Q: The target is a HAD domain-containing protein from Betaproteobacteria: MAIINARDLVLFTDFDGVLHPADEPALDSAGRLLANERLFAWLPILVGILERYPEVRIVVSSDWRRLLDDENLRQVLGPLGSRFAGIVETWGASRADEILAEVRRRKLTHWLAVDDHPSVLAASRLDTRFIPCPPDAGLSAPAVQAMLRKRLTEILEAVIRSSDNYPKADNSV

The starting nanobody, numbered sequentially along its chain, is: QVQLVESGGGLVQVGGSLRLSCVVSGSVYGLLIIGWYRQAPGKRREMVADIDLFGNTNYAGSVKGRFTISRDNAKKTSYLQMNNVKPEDTGVYYCRLVYAGTYWGQGTQVTVSS

A model of the two together, with the target as the first chain:
């Protein structure tokens, strides 16, 4: 499990329906990935959004985590591979349940999830840390981009305020 | 920017062997599907072999049993081992990467002589 600093934010990141349309990944009868230039076509959008937020770490929640090892996951994340902090290792009845279980396992205070799964949409009605994506538009949707930026800003400001409210150790200032 | 640079082409005698290399560089590190195409004079570019991120390979029927594709993720490199080459293997060999788009190398010439 990768080290996540107290000021870091974990972004649980789905692939299908987030970084490319949900229906684009396909395998042939021999289990080979079919060539499709649309796969990861929306990754540059996430790269651009996160450029301002060096404290964001990525934990992969995608079903691709069951098919790829950590090095290959890091590679498919491209420029975001340096942010890779592991995978959702927990099991649950739904995608949202798996994410919440991982939050508890890692004892995360600061997190968001981008995901097209119906359970994430349902969870987002009660918990704004879940950011649902339309499966055919994912991060290309302006509303998803705006919401992600808004939540990142809100959490970063809360982290700063929390740090400012605790005095530093007497022997360090 | 992603760049694909092929090397290892040249002149080879019928029945001989040659190893092509494709090195991927730039800001995109995803090697979802990397492979080799070739184009003989007067013909369309045709698939030769590819390998996906799971290690699964696909070969044109004309090269099965003679050519082997591999990848080295640490070096961001694909290799095409060409054995028992035939005159019909003559052409320009292009590396192709599929990851958030499609990228091509500039090609390397392979000429099979008797």
């Amino acid at each position: 499990m990768a080290i996540i600093n107290a000021r870091d934010l974990v972004l649980f990141t789905d692939f299908d329906g987030v970084l490319h349309p949900a229906d684009e990944p396909a395998l042939d009868s021999a289990g080979r990935l079919l060539a499709n230039e649309r796969l990861f076509a929306w990754l540059p959008i996430l790269v651009g959004i996160l450029e301002r937020y060096p404290e964001v770490r990525i934990v992969v929640s995608s079903d691709w985590r069951r098919l790829l090892d950590d090095e290959n996951l890091r590679q498919v994340l491209g420029p975001l591979g340096s942010r890779f902090a592991g995978i959702v290792e927990t099991w649950g009845a739904s995608r949202a349940d798996e994410i919440l279980a991982e939050v508890r396992r890692r004892k995360l205070t600061h997190w968001l999830a981008v995901d097209d799964h119906p359970s994430v949409l349902a969870a987002s009605r009660l918990d704004t840390r879940f950011i649902p994506c339309p499966p055919d538009a994912g991060l290309s949707a302006p509303a998803v981009q705006a919401m992600l930026r808004k939540r990142l800003t809100e959490i970063l400001e809360a982290v700063i305020r929390s740090s400012d409210n605790y005095p530093k150790a007497d022997n360090s200032v | 920017q992603v760049q694909l640079v092929e090397s290892g082409g040249g002149l080879v005698q019928v029945g001989g062997s040659l190893r092509l290399s494709c090195v991927v560089s730039g800001s995109v590190y995803g090697l979802l599907i990397i492979g080799w195409y070739r184009q003989a004079p007067g013909k369309r570019r045709e698939m030769v072999a590819d390998i996906d991120l799971f290690g699964n390979t696909n070969y044109a029927g004309s090269v099965k049993g003679r050519f082997t594709i591999s990848r080295d993720n640490a070096k961001k490199t694909s290799y095409l081992q060409m054995n028992n080459v035939k005159p019909e293997d003559t052409g320009v060999y292009y590396c192709r990467l599929v990851y958030a788009g499609t990228y091509w190398g500039q090609g390397t010439q392979v000429t099979v002589s008797s």

A: Every structure and binding outcome here is a prediction, with no measurements behind it.

Q: The binder's Gly30, in CDR1, makes a backbone hydrogen bond with target Gln75. Give me a call on G30V: keep, cut, or indifferent?

A: Keep; predicted binding improves, making this the baseline. Valine trades that bond for packing against Gln75 and Val76, and several neighboring contacts shift. A small hydrophobic side chain probably suits this target helix.

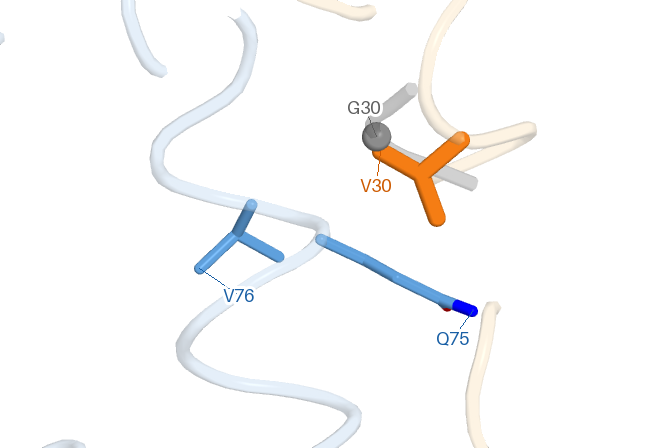
G30V beside target Gln75 and Val76, with the old side chain gray, the new one orange and the target blue. Only one of the repeated predictions is pictured each time, with dashes for its possible hydrogen bonds; the text goes by what most predictions agree on, which may be fewer bonds.

Q: Phe54 in CDR2 rests on target Leu33, Leu67 and Leu68. Ala100 in CDR3 touches target Phe40 and bonds to Leu39, backbone to backbone. What's the verdict on F54S with A100G?

A: Unfavorable: weaker predicted binding. Serine only grazes the target, and glycine keeps the backbone bond but loses Phe40. Both give up nonpolar contact, so either could be responsible.

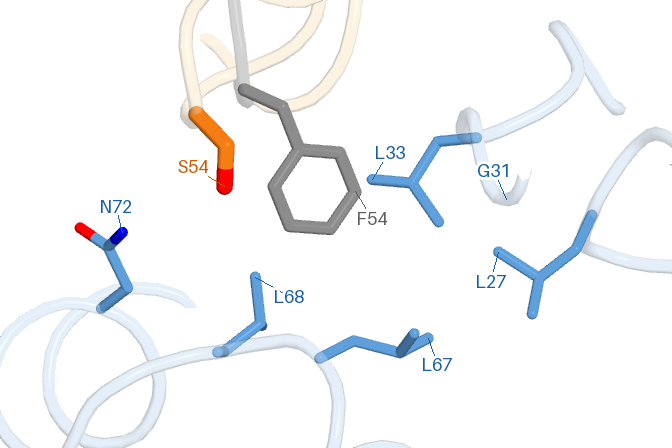
F54S near target Leu33, Leu67, Leu68 and Asn72.

Q: Ile33 in CDR1 lies against the target's Leu33. Any binding penalty from I33K?

A: Yes, a predicted penalty, even though lysine keeps that contact, reaches Ala35 and hydrogen-bonds to Leu33's backbone. Its charge may sit poorly on this nonpolar patch.

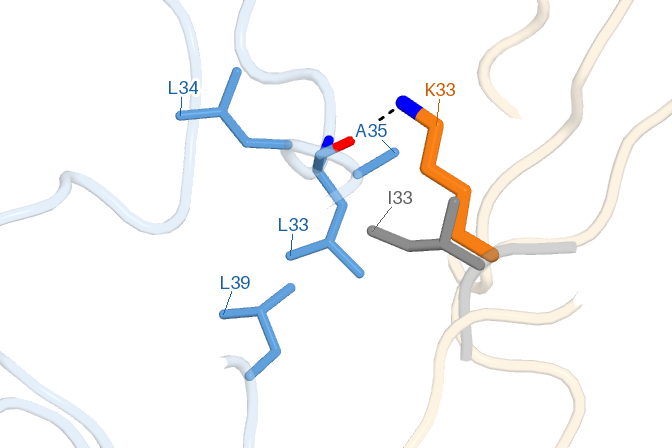
I33K with target Leu33, Leu34, Ala35 and Leu39.

Q: Does I33G, at that same contact with target Leu33, cost us anything?

A: Yes, a great deal of predicted binding, and no reliable pose emerges. Together with the lysine result, this suggests the position needs hydrophobic bulk.

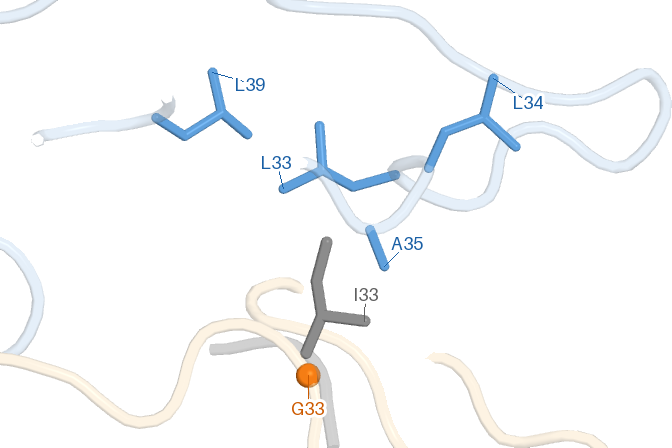
I33G with target Leu33, Leu34, Ala35 and Leu39.

Q: Tyr29 in CDR1 covers target Gly78 and Pro79. Say we engineered in Y29D: gain, loss, or no real change?

A: A predicted loss. Aspartate finds no stable contact, and neighboring binder residues slip off target Val76, Leu67 and Leu68. An aromatic ring likely suits the proline better than a short, charged group.

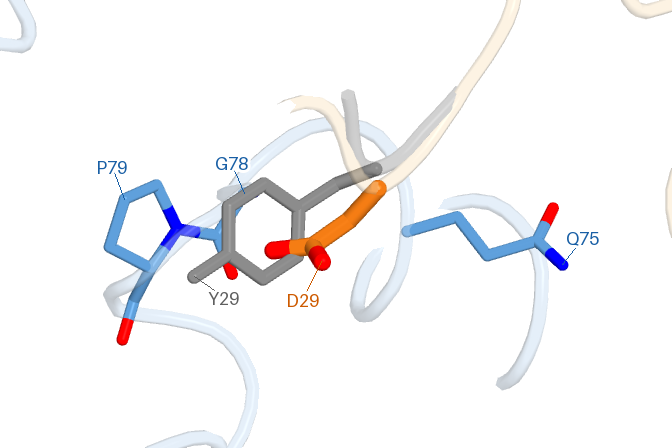
Y29D near target Gln75, Gly78 and Pro79.

Q: Leu53 in CDR2 meets target Leu68 and Asn72, while Thr102 in CDR3 brushes target Glu37. Would L53G with T102I hurt the binder's grip?

A: Yes, the grip is predicted to weaken. Isoleucine packs against Glu37, but glycine hardly reaches the target, and contacts with Val76 and Leu67 disappear. Losing the leucine is a plausible cause, though neither mutation is isolated.

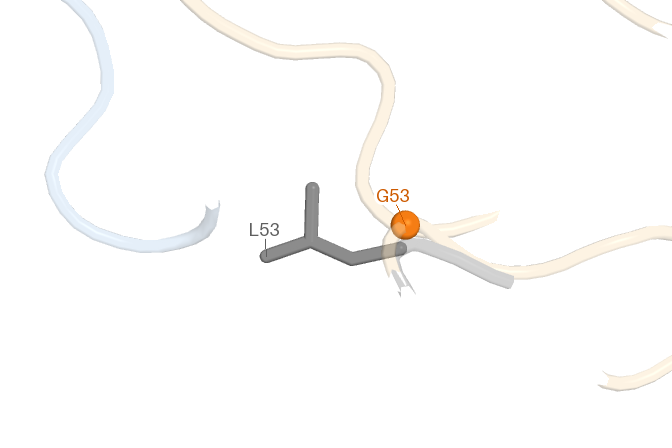
L53G, with the old binder overlaid on the new pose and no target residue close enough to draw.

Q: Tyr29 sits on target Gly78 and Pro79, and CDR2's Asp52 touches target Leu33 and hydrogen-bonds to its backbone. Your call on Y29L with D52Y?

A: Cut; predicted binding worsens sharply, with no trustworthy pose. Losing the ring at 29 or crowding position 52 might each explain it.

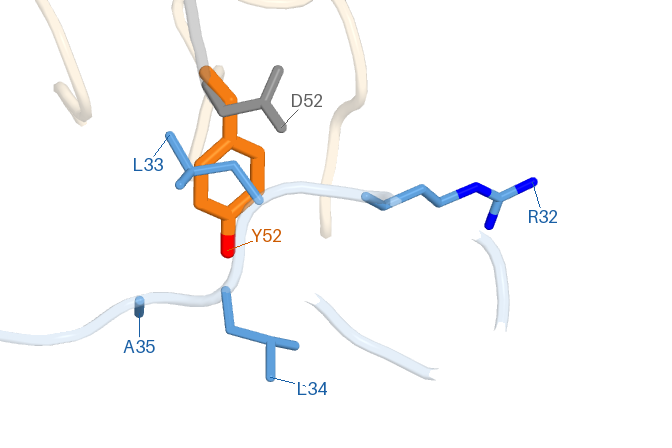
D52Y beside target Arg32, Leu33, Leu34 and Ala35.

Q: Tyr99 in CDR3 packs against target Phe40 and Val76 and hydrogen-bonds to the backbones of Val76 and Gly78. What's the verdict on Y99R plus D52F, which replaces the aspartate bonded to target Leu33?

A: Strongly unfavorable: predicted binding is much weaker and the binder's placement uncertain. Arginine may fit poorly among hydrophobic residues, and this is another mutant with a ring at 52, but their effects can't be separated.

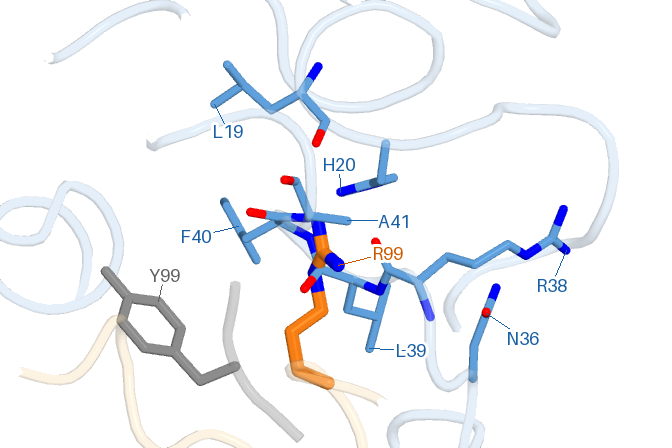
Y99R overlaid on the earlier design's pose, near target Leu39, Phe40 and Ala41.

Q: Leu53 touches target Leu68 and Asn72, and CDR3's Val98 touches target Glu37. Any penalty from L53I with V98I?

A: None; it's a predicted bonus, and both join the baseline. Ile53 keeps the same partners, Ile98 extends to target Ala35 and Asn36, and the binder's Leu32 picks up Trp64. Wider coverage of the target loop may help, though the credit belongs to the pair.

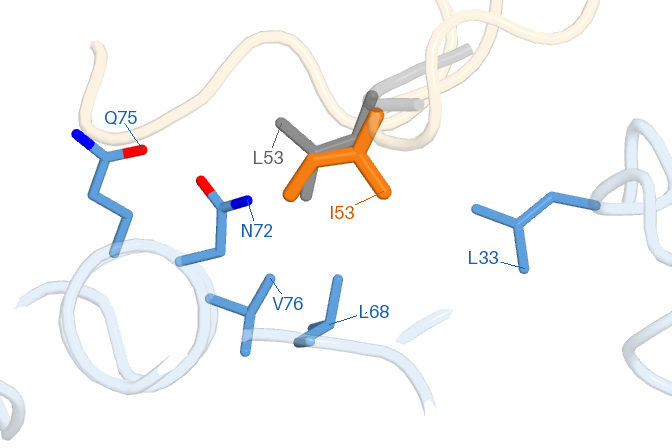
L53I among target Leu33, Leu68, Asn72, Gln75 and Val76.

Q: Arg96 in CDR3 only skims target Ala35 and Glu37. Does R96D cost us anything?

A: Yes, predicted binding drops steeply, leaving no dependable pose. Such light contacts don't explain that alone; the reversed charge may repel Glu37.

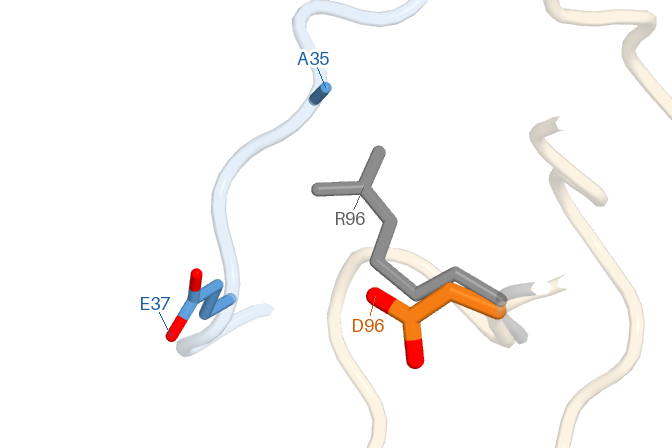
R96D overlaid on the earlier design's pose, beside target Ala35 and Glu37.

Q: The backbone of CDR2's Thr57 hydrogen-bonds to target Arg32, and Ala100 meets target Leu39 and Phe40. Say we introduced T57A and A100V: gain, loss, or no real change?

A: No real change in the prediction, so the baseline stays. Ala57 loses the bond, while Val100 keeps its backbone link to Leu39 and trades Phe40 for Pro44. Both may be tolerated, or their effects may cancel.

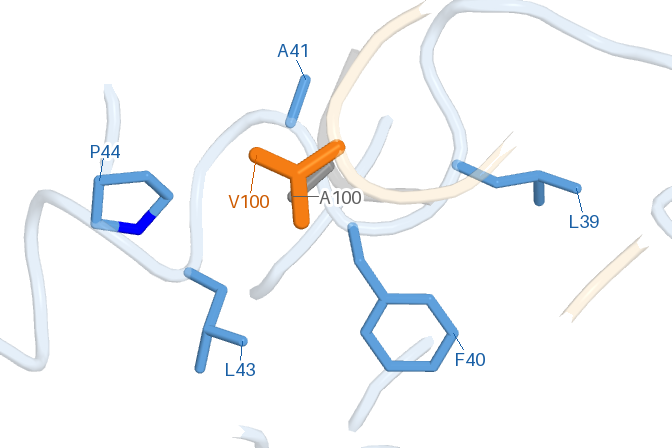
A100V near target Leu39, Phe40, Leu43 and Pro44.

Q: Phe54 lies on target Leu33, Leu67 and Leu68, and Thr102 now rests on target Glu37. Would F54V with T102V hurt the grip?

A: No, it is predicted to improve greatly, and both enter the baseline. Val102 stays on Glu37, but Val54 only grazes the target. Binder Ile53 leaves Leu68, and Asp52 and Asn56 lose hydrogen bonds to the target backbone. The contacts don't explain this gain, though the ring at 54 is evidently dispensable here.

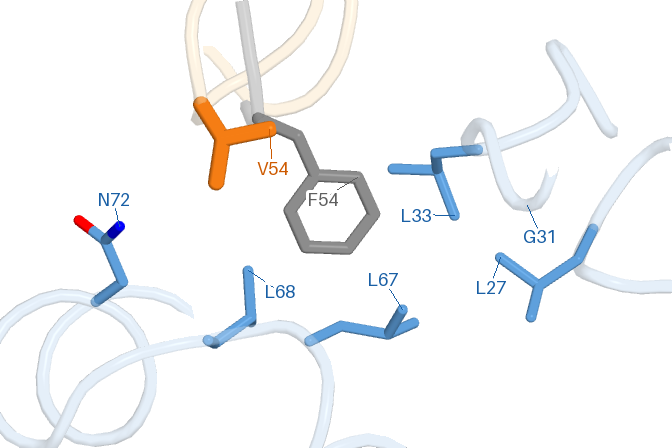
F54V near target Leu33, Leu67, Leu68 and Asn72.

Q: Val30 contacts target Gln75 and Val76, and Ile33 contacts target Leu33 and Ala35. Keep or cut V30N with I33P?

A: Cut; predicted binding is far worse, without a convincing pose. Asparagine makes a hydrophobic contact polar, and proline may distort CDR1. Either could do the damage.

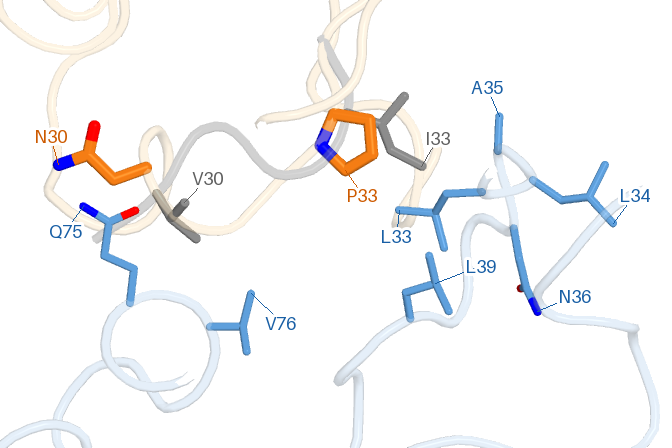
V30N and I33P overlaid on the earlier design's pose, near target Leu33, Ala35, Gln75 and Val76.

Q: Tyr29 covers target Gly78 and Pro79, and CDR1's Leu32 nestles against target Leu33, Leu39 and Phe40. What's the verdict on Y29E with L32F?

A: Unfavorable: much weaker predicted binding. Both keep their partners, and Phe32 adds Trp64 and Val76, but the binder's Tyr99 loses Phe40. The larger ring may crowd Tyr99, or glutamate may be a poor stand-in for tyrosine.

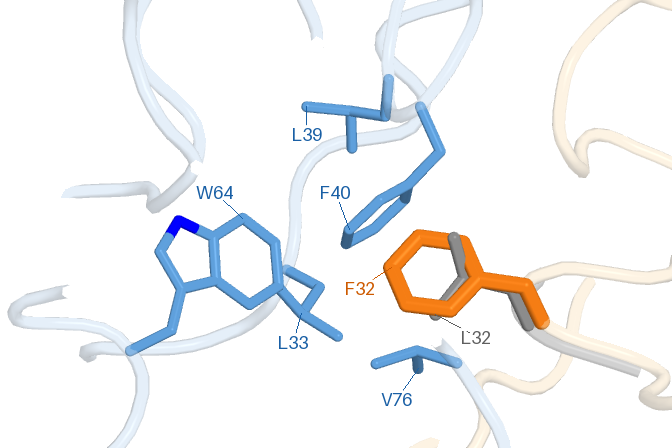
L32F among target Leu33, Leu39, Phe40, Trp64 and Val76.

Q: Ile98 spans target Ala35, Asn36 and Glu37. Any penalty from I98W?

A: Yes, a large predicted penalty. Tryptophan keeps Ala35 and Asn36 but loses Glu37, and is probably too bulky to lie along this loop.

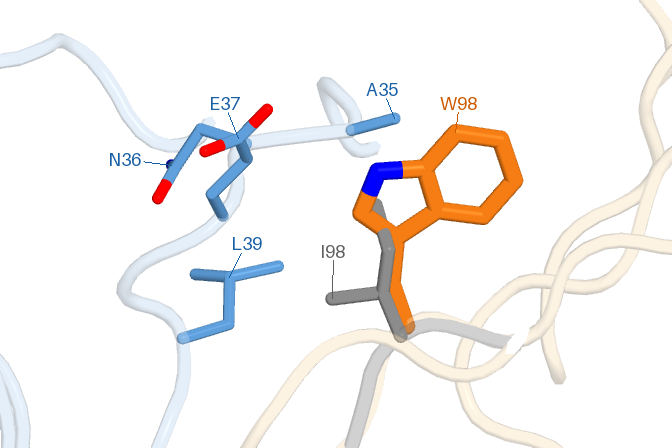
I98W beside target Ala35, Asn36, Glu37 and Leu39.

Q: Which design comes out best?

A: The one carrying G30V, L53I, V98I, F54V and T102V. It has a confidently modelled interface and is predicted to bind far better than the start: QVQLVESGGGLVQVGGSLRLSCVVSGSVYVLLIIGWYRQAPGKRREMVADIDIVGNTNYAGSVKGRFTISRDNAKKTSYLQMNNVKPEDTGVYYCRLIYAGVYWGQGTQVTVSS

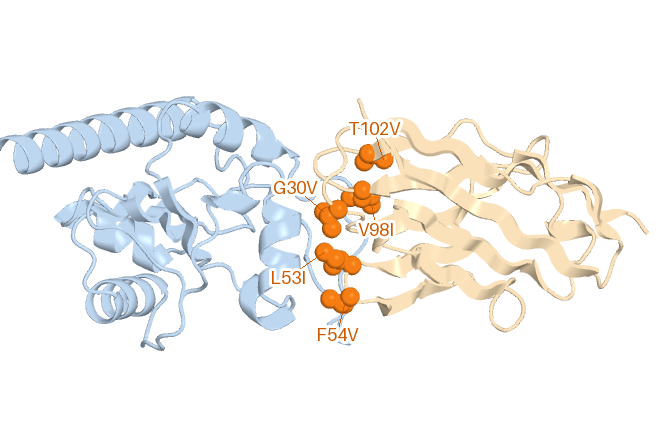
The final complex, with the target pale blue, the binder pale orange and side chains that differ from the start as orange spheres.

Q: What does this target want from a binder?

A: The predictions favor compact hydrophobic side chains. In CDR1, that means Val30 on target Gln75 and Val76, Leu32 against Leu33, Leu39 and Phe40, and Ile33 on Leu33 and Ala35. In CDR3, Ile98 follows the target loop from Ala35 to Glu37. Ile53, Val54 and Val102 fit the theme, though they, like Ile98, arrive only in pairs.

The favored design also keeps two tyrosines: Tyr29 over target Gly78 and Pro79, and Tyr99 on Phe40 and Val76, with hydrogen bonds to the target backbone. Its Ala100 bonds to Leu39's backbone, and its Arg96 forms a salt bridge with Glu37.

The predictions disfavor acids at binder positions 29 and 96, lysine or glycine at 33, and tryptophan at 98. Rings at 32 or 52 and arginine at 99 are suspect, but appear only in double mutants. Extra contacts alone don't guarantee better predicted binding.